# Antibody Fv design against a Mesorhizobium Rap1a immunity protein

A loop lysine stood out at this site, surrounded by the antibody's light chain, while the heavy chain lay against neighboring helices. The target was a Rap1a immunity protein domain-containing protein from an unclassified Mesorhizobium, possibly a single domain of it. All structures and outcomes here were predicted rather than measured, and real binding may differ.

Target sequence: MKYIIAVAVVLVSSQASKAAEGTQLLGACRELVGGLHSNNQTKDGINVPNTFTSGLCMGSMEMLQALSQLRFQGESRPALALCVPTEVRTTQYARIVVKYLDAHPEELHQDGSYLAYMALNSAFPCKEAQSAK

Starting Fv: VH: QVQLQQSGAELMNPGASVKISCKSTGYANIFYKWEWVKQRPGHGLEWMGEIDTFFDEINHNEKFKGKAIFTADASSNTAYMELSSLTSEDSAVYYCARSNGLVRGEDNYWGQGTLVTVSA VL: DVLMTQTPLSLPVSLGDQASISCRSSQTDPNNRLSNYLEWYLQKPGQSPKLLIYKVSNRYSGVPDRVSGSGSGTDFTLKISRVEAEDLGVYYCFQDYYYPPTFGGGTKLEIK

In silico complex, binder last:
């Protein structure tokens, strides 16, 4: 009398994490963006919601910003082909990502980090990807 | 190259309304905003407000809230400013400008100006 | 509103002279944030304003090297190393950090 019951634990953890990326990122970044408000004093006076979910979005955007600054030694070109200008704020990263994901609901099953990369790359194509006129 | 063409000069009666257009031609960054600037004769420049067409946001200088209404039509690349309840204080040249909403020093273009004269 | 005070109001020069224009913000800026939003414009007679300098010291496309900007905190300066006829007009500083954005009062660069 043998039973195979012990084995699902690891696979379930993998599946749950993977399945939630795109829709969780959108939900988190919608919460962040929807809770942004200006203090009406300065360009920097933007209040960010203090919630775990908004923090998830903000942390993801800060990671993407840091990655956009990576260069191979001795090169000025972005190592990861992410050409977002340095003055673009991470709250604006989130706004761009939300706008992109709202326009592409058919893609939400994909990895959230990949979708955020695609959103920013679509908004800021690297110069070599653009046609000269 | 980007060019901004504003509607022609207007001679208006007190209390009337006027709508000024500003049409953009040429290639443009998707993160653009329209800005409106007032210049009375013999005076400096005064920022009136802006409309960010990518994020659909409008910001006014409080001085002009209720005086000026900003709209834009993305399909025609045209911005509009409507001035209401005109008085002699509204006699000025009005400029539209187009700038990048996210990055300083990219895409700074100005229209030729529209003279509005409010008769006495 | 933040007042941007330009001096002088009128700057008569001879061609070839150096010109220097000052712009001072009425608002203290201890973290030097204003510098990311400080611009200079030139308006020639009968023309619309044209951007010369952004972020204090960066030249806009097509602006010759003889035009330079500097400053920090609340004090900013535009310099023209050798004034040419095409440099004549009214210069405005502009801040877009504090709401509402405000222009300076202008400095007319003119021939003596």
């Amino acid at each position: 009398m043998k039973y195979i019951i012990a084995v699902a634990v690891v696979l379930v953890s993998s599946q749950a994490s993977k399945a939630a990326e795109g829709t969780q990122l959108l939900g988190a970044c919608r919460e962040l963006v929807g809770g942004l408000h200006s203090n009406n004093q300065t360009k920097d006076g933007i209040n960010v919601p203090n919630t775990f979910t908004s923090g998830l979005c903000m942390g993801s955007m800060e990671m993407l910003q840091a990655l956009s600054q990576l260069r191979f030694q001795g090169e000025s070109r972005p190592a990861l082909a992410l050409c977002v200008p340095t003055e673009v704020r991470t709250t604006q990263y989130a706004r761009i990502v939300v706008k992109y994901l709202d326009a592409h609901p058919e893609e939400l099953h994909q990895d959230g980090s990949y979708l955020a990369y695609m959103a920013l790359n679509s908004a800021f194509p690297c110069k070599e990807a653009q046609s000269a006129k | 190259q980007v060019q901004l063409q504003q509607s022609g000069a207007e001679l208006m009666n007190p209390g009337a309304s006027v709508k000024i257009s500003c049409k953009s031609t040429g290639y443009a960054n998707i993160f653009y905003k329209w800005e409106w600037v007032k210049q009375r004769p013999g005076h400096g420049l005064e920022w009136m407000g802006e409309i960010d067409t990518f994020f659909d946001e409008i910001n006014h200088n409080e001085k002009f809230k209720g005086k000026a209404i900003f709209t834009a039509d993305a399909s025609s690349n045209t911005a509009y400013m409507e001035l209401s309840s005109l008085t002699s204080e509204d006699s000025a040249v009005y400029y539209c400008a187009r700038s990048n909403g996210l990055v300083r020093g990219e895409d700074n273009y100005w229209g030729q100006g529209t003279l509005v004269t409010v008769s006495a | 509103d933040v007042l941007m005070t330009q001096t002088p109001l009128s700057l008569p020069v001879s061609l070839g002279d150096q010109a220097s224009i000052s712009c001072r913000s009425s608002q203290t800026d201890p973290n030097n944030r204003l510098s990311n939003y400080l611009e200079w414009y030139l308006q020639k007679p009968g023309q619309s304003p044209k951007l010369l300098i952004y972020k204090v010291s960066n030249r806009y496309s097509g602006v010759p090297d003889r035009v330079s900007g500097s400053g920090s905190g609340t004090d900013f300066t535009l310099k023209i190393s050798r004034v040419e006829a095409e440099d004549l007009g009214v210069y405005y500083c502009f801040q877009d950090y504090y709401y509402p954005p405000t222009f300076g009062g202008g400095t007319k660069l003119e021939i003596k």

Numbering runs sequentially along each chain, without an antibody scheme. Binder residues are marked heavy or light; all others are the target's. Each trial was built on and compared with the incumbent, the best design so far.

At the start, light CDR3 followed the target's N40–D44 loop, with light D96 pairing with that lysine, K43. Heavy F31, F54 and F55 covered the helical patch around R95, I96, K99 and A123.

## 1. Heavy N29S/W34Y/E57D

Heavy N29S/W34Y/E57D was predicted to be favorable for binding and became the incumbent. Heavy 57, in CDR2, kept its salt bridge to R95 with the shorter acid, which may have held the pair more firmly. The CDR1 changes had no steady target contact, and light Y99 lost a hydrogen bond to K43, so the source of the gain was unclear.

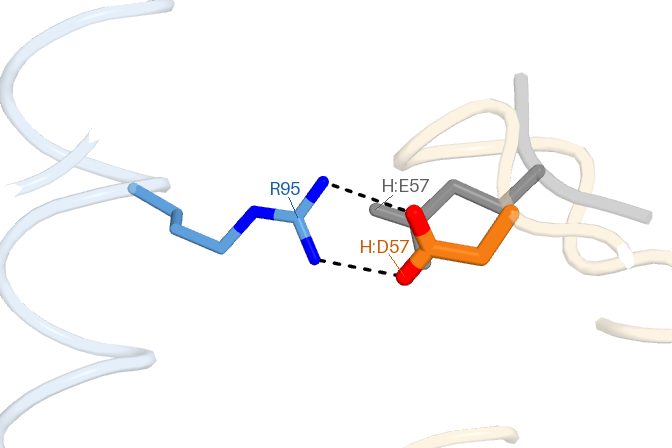
Heavy E57D beside R95, with the old side chain gray, the new one orange and the target blue. In every panel, a dashed line is a polar contact in that particular model; the discussion ignores those that don't recur across predictions.

## 2. Heavy E50Q/N59G/V103S

The predicted outcome of heavy E50Q/N59G/V103S for target engagement was a large loss. Heavy V103 in CDR3 had packed against P85, whereas the small, polar serine only grazed E87. Light R33 also came near the like-charged R89. Neither CDR2 position had steady target contact, though removing an acid and introducing a flexible glycine could have mattered indirectly.

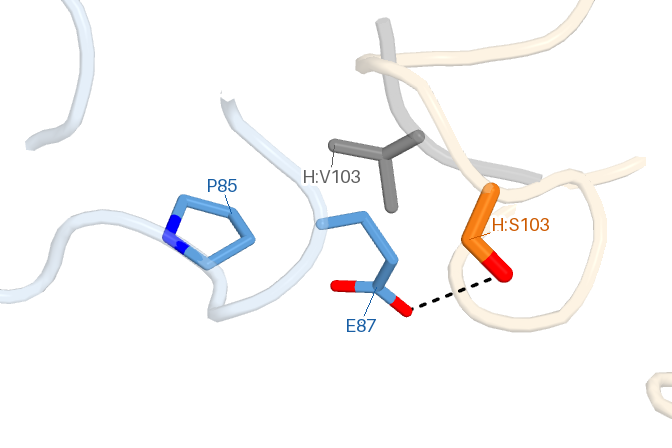
Heavy V103S with target P85 and E87.

## 3. Heavy N100H/D107E, light Y98F

The heavy N100H/D107E, light Y98F variant brought no predicted gain or loss and was set aside. Phenylalanine at light 98 rested on T42 as tyrosine had, suggesting that the hydroxyl was dispensable. Both heavy CDR3 positions stayed without steady target contact. Light Y97 lost its hydrogen bond to D44 at no evident net cost.

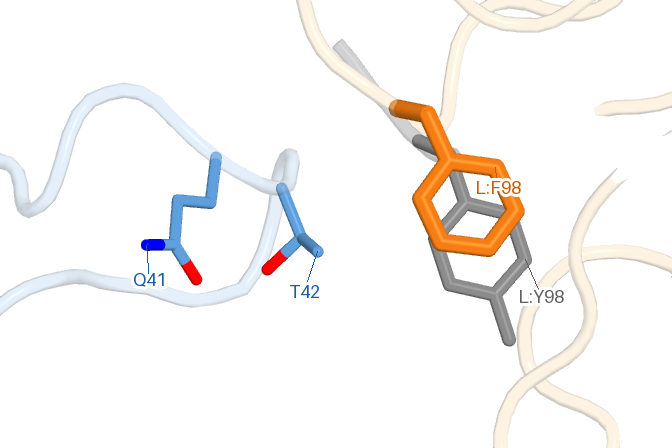
Light Y98F with target Q41 and T42.

## 4. Heavy K33G/F55Y, light R33N

Heavy K33G/F55Y with light R33N hurt predicted binding badly, and the variant could not be placed reliably on the target. In the incumbent, heavy F55 lay on R95 and I96, and light R33 formed a salt bridge with D44. Adding a hydroxyl at that greasy patch or removing the charge pair may have outweighed any relief of repulsion between heavy K33 and K43.

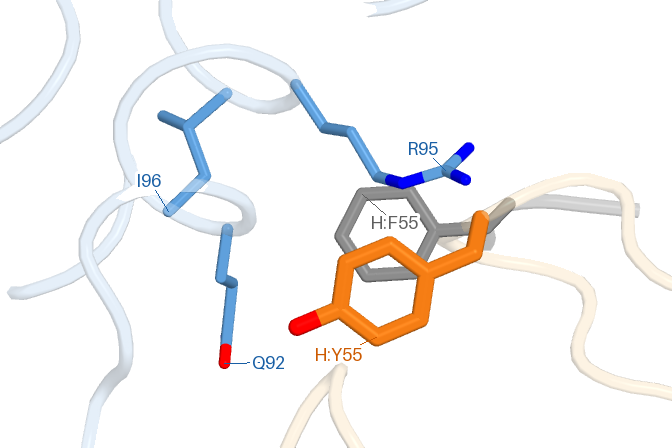
Heavy F55Y with target Q92, R95 and I96.

## 5. Heavy F31I/L102F/V103H

After heavy F31I/L102F/V103H, the modelled interface was plausibly as stable as before, and the incumbent stayed. Isoleucine at heavy 31 covered I96, A123 and F124 as phenylalanine had, so a branched hydrophobe seemed sufficient. Heavy F102 added V88 to the leucine's contacts with Q92 and F124, while heavy 103 moved from P85 to E87.

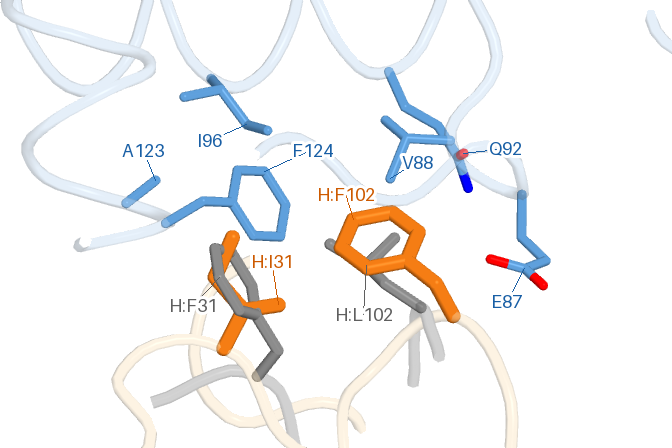
Heavy L102F and F31I with target E87, V88, Q92, I96, A123 and F124.

## 6. Heavy F55M/D57S, light R33S

Heavy F55M/D57S with light R33S was predicted to be strongly unfavorable for binding. The serines gave up the salt bridges from heavy 57 to R95 and from light 33 to D44. Methionine at heavy 55 touched Q92 and R95 but lost I96 and the backbone hydrogen bond to R95. A new pairing of heavy D56 with K99 evidently did not compensate.

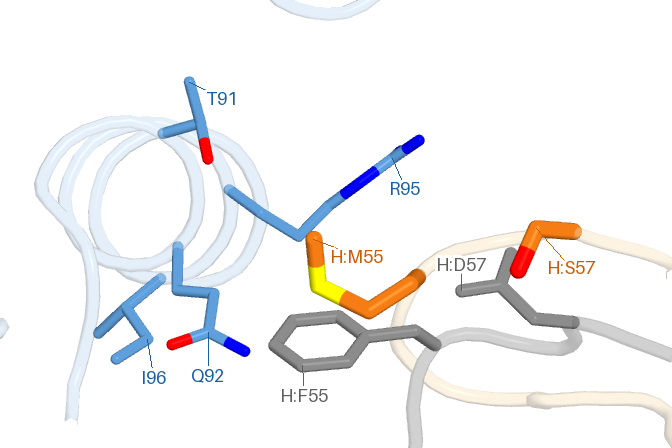
Heavy F55M and D57S with target T91, Q92, R95 and I96.

## 7. Heavy D56G/N100H, light V56A

For heavy D56G/N100H with light V56A, the computed outcome was improved engagement, and this became the incumbent. None of these positions had steady target contact before or after, although heavy I30 now packed on A123. Glycine may have eased the CDR2 turn between heavy F55 and D57, but the contacts did not establish a cause.

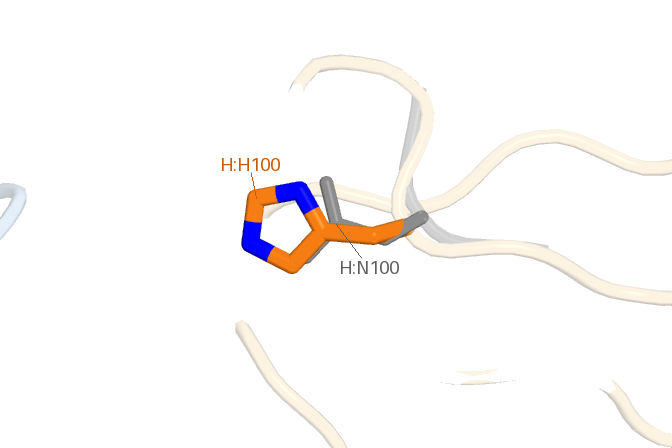
Heavy N100H, with no target residue close enough to draw.

## 8. Heavy D107E, light S35V/Y98F

The heavy D107E, light S35V/Y98F variant was predicted to bind about as well as the incumbent and was not kept. Light F98 again preserved the packing on T42, and the other changed positions did not steadily engage the target. Heavy I30 lost A123, suggesting that this contact alone was worth little.

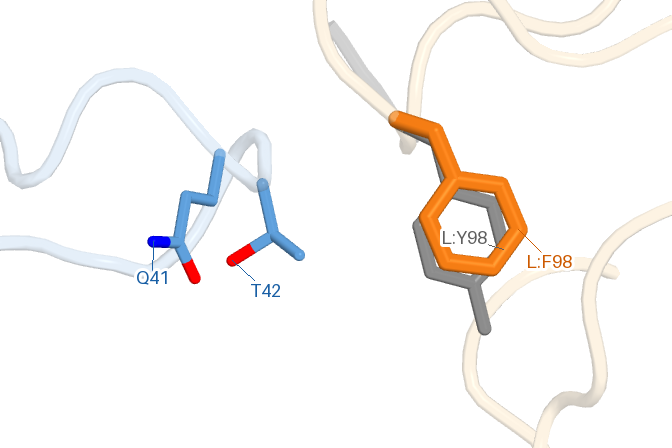
Light Y98F with target Q41 and T42.

## 9. Heavy T53V/D107E, light Y98F

Heavy T53V/D107E with light Y98F was neutral for predicted binding, leaving the incumbent in place. Heavy 53 and 107 made no steady target contact, and the ring at light 98 still met T42. Packing of heavy I30 on A123 and of light Y97 on K43 dropped out without an apparent penalty.

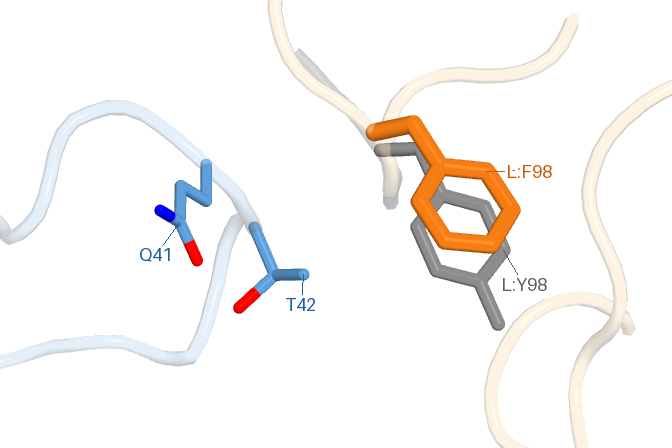
Light Y98F with target Q41 and T42.

## 10. Heavy A28G/S99R, light S35V

With heavy A28G/S99R and light S35V, the modelled interface was plausibly just as stable, and the changes were not carried forward. None of these residues steadily touched the target, even the long arginine in heavy CDR3, which probably explained the tolerance. Heavy I30 again let go of A123.

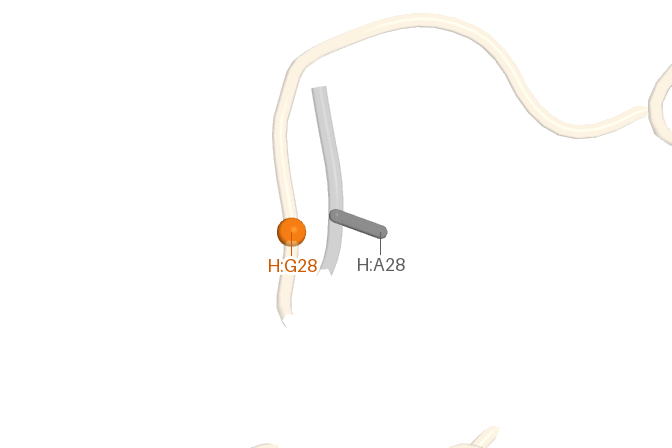
Heavy A28G, with no target residue close enough to draw.

## 11. Heavy F55H, light Y97L/Y99R

Heavy F55H with light Y97L/Y99R was highly unfavorable for predicted binding and gave no dependable binding orientation. Light Y97 had lain along T42, K43 and D44, and light Y99 along N40 and Q41, each making a backbone-to-backbone hydrogen bond. Their rings may have held light CDR3 in register with the target loop. Histidine also offered R95 and I96 a more polar partner at heavy 55.

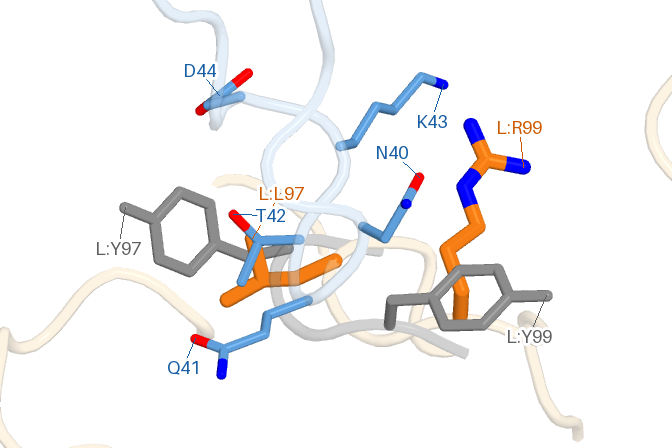
Light Y97L and Y99R with the target loop from N40 to D44.

## 12. Heavy I30P, light S35I/A56V

The expected result of heavy I30P with light S35I/A56V was a loss of engagement. Proline only brushed A123, where isoleucine had packed. Since that contact had been lost harmlessly before, proline's constraint on the CDR1 backbone was a likelier cause. The light changes had no steady target contact, but A56V undid part of trial 7 and could also have contributed.

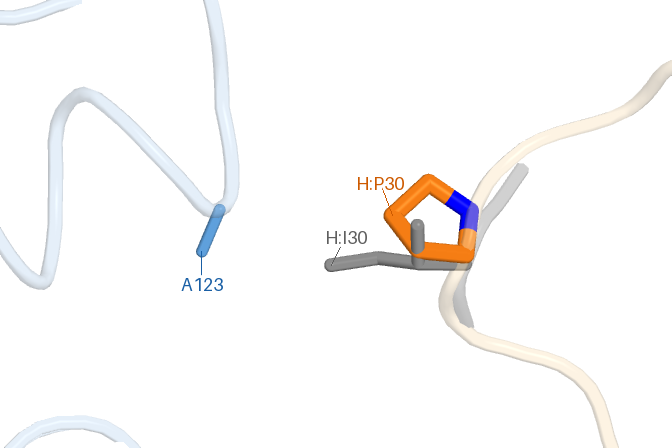
Heavy I30P with target A123.

## 13. Heavy E50Y, light K55T/Y98L

The heavy E50Y, light K55T/Y98L variant was dropped, being predicted to bind far worse. Unlike phenylalanine, leucine at light 98 only skimmed Q41 and T42. Heavy E50 and light K55 had been marginally in touch with the oppositely charged K43 and E87, respectively, so their replacement may have removed useful attraction. Light Y37 gained hydrogen bonds to D44 and R89, while light Y97 lost its bond to D44.

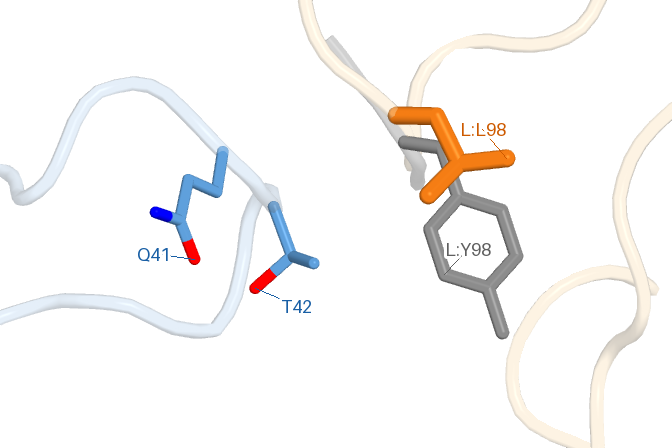
Light Y98L with target Q41 and T42.

## 14. Heavy F31N/F54S, light Y99N

Heavy F31N/F54S with light Y99N hurt computed binding severely. Asparagine at heavy 31 lost the close packing on I96, A123 and F124. Heavy S54 hydrogen-bonded to K99, and light N99 kept the backbone pairing with Q41 while trading packing on N40 for a bond to its backbone. These polar contacts seemed a poor substitute for the surface the rings had buried.

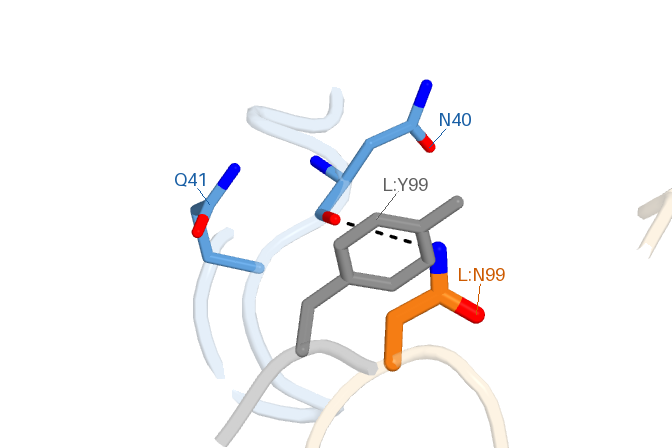
Light Y99N with target N40 and Q41.

## 15. Heavy F31S/F54M, light Y97F

After heavy F31S/F54M with light Y97F, the predicted interface was plausibly much less stable. Serine at heavy 31 left the hydrophobic patch altogether. Heavy M54 kept the contacts with K99, and light F97 lost only the hydrogen bond to D44, which had seemed expendable in trial 3. That made heavy F31S the leading suspect, though it was not tested alone.

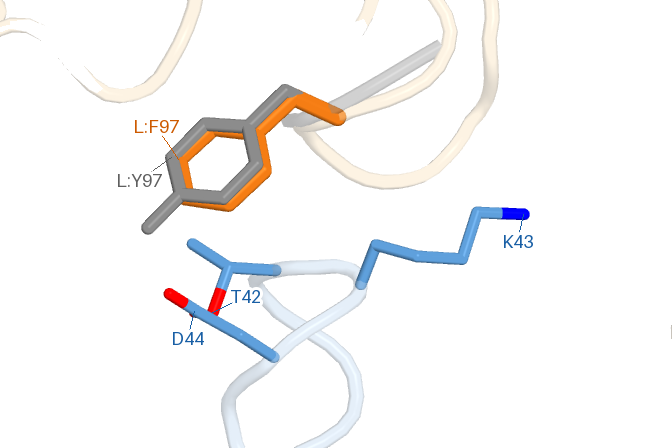
Light Y97F with target T42, K43 and D44.

## 16. Light Y37R/Y97W/Y99F

Light Y37R/Y97W/Y99F was predicted to be very unfavorable for binding, with no trustworthy placement on the target. Light Y37 in CDR1 had packed against K43, where an arginine would be expected to repel it. The bulkier tryptophan may also have disturbed the backbone pairing of light 97 with K43. The effect of removing the hydroxyl at light 99 could not be separated.

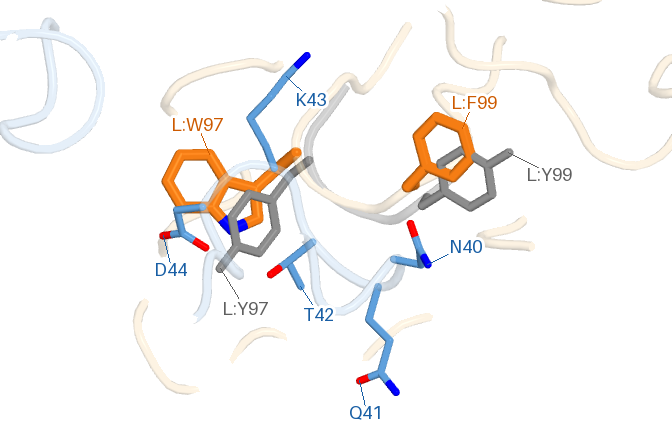
Light Y97W and Y99F with target N40 to D44, the variant laid onto the earlier design's pose.

## Final design and what the predictions favored

The best design came from trial 7 and carried heavy N29S/W34Y/D56G/E57D/N100H and light V56A. It was predicted to bind far better than the start, with moderate confidence in its interface.

Final Fv: VH: QVQLQQSGAELMNPGASVKISCKSTGYASIFYKYEWVKQRPGHGLEWMGEIDTFFGDINHNEKFKGKAIFTADASSNTAYMELSSLTSEDSAVYYCARSHGLVRGEDNYWGQGTLVTVSA VL: DVLMTQTPLSLPVSLGDQASISCRSSQTDPNNRLSNYLEWYLQKPGQSPKLLIYKASNRYSGVPDRVSGSGSGTDFTLKISRVEAEDLGVYYCFQDYYYPPTFGGGTKLEIK

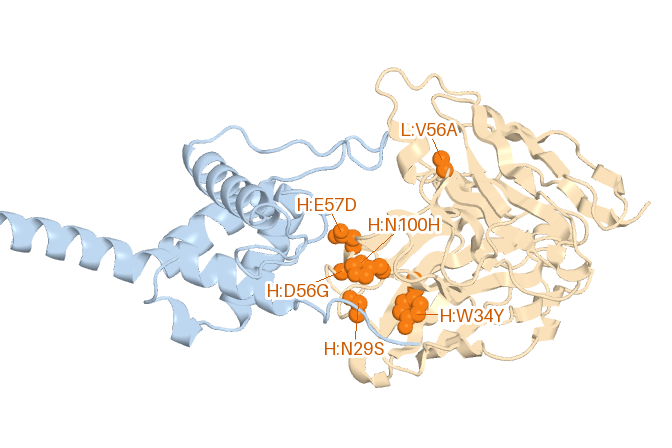
The final complex, with the target pale blue, the binder pale orange and side chains that differ from the start as orange spheres.

Changes always came in groups, so preferences at single positions remained inferences. On the helical side, the predictions favored a sizeable hydrophobe at heavy 31, phenylalanine or isoleucine, over I96, A123 and F124. They also favored phenylalanines at heavy 54 and 55 against K99, R95 and I96, an acid at heavy 57 for R95, and leucine or phenylalanine at heavy 102 on Q92.

Along the N40–D44 loop, they favored tyrosines at light 37, 97 and 99, either tyrosine or phenylalanine at light 98, and the salt bridges from light D96 to K43 and light R33 to D44. The gains came with these contact residues intact, apart from shortening the acid at heavy 57. The predictions argued against small polar residues in place of packing side chains, removal of the salt bridges or heavy E50, proline at heavy 30, and added positive charge beside K43.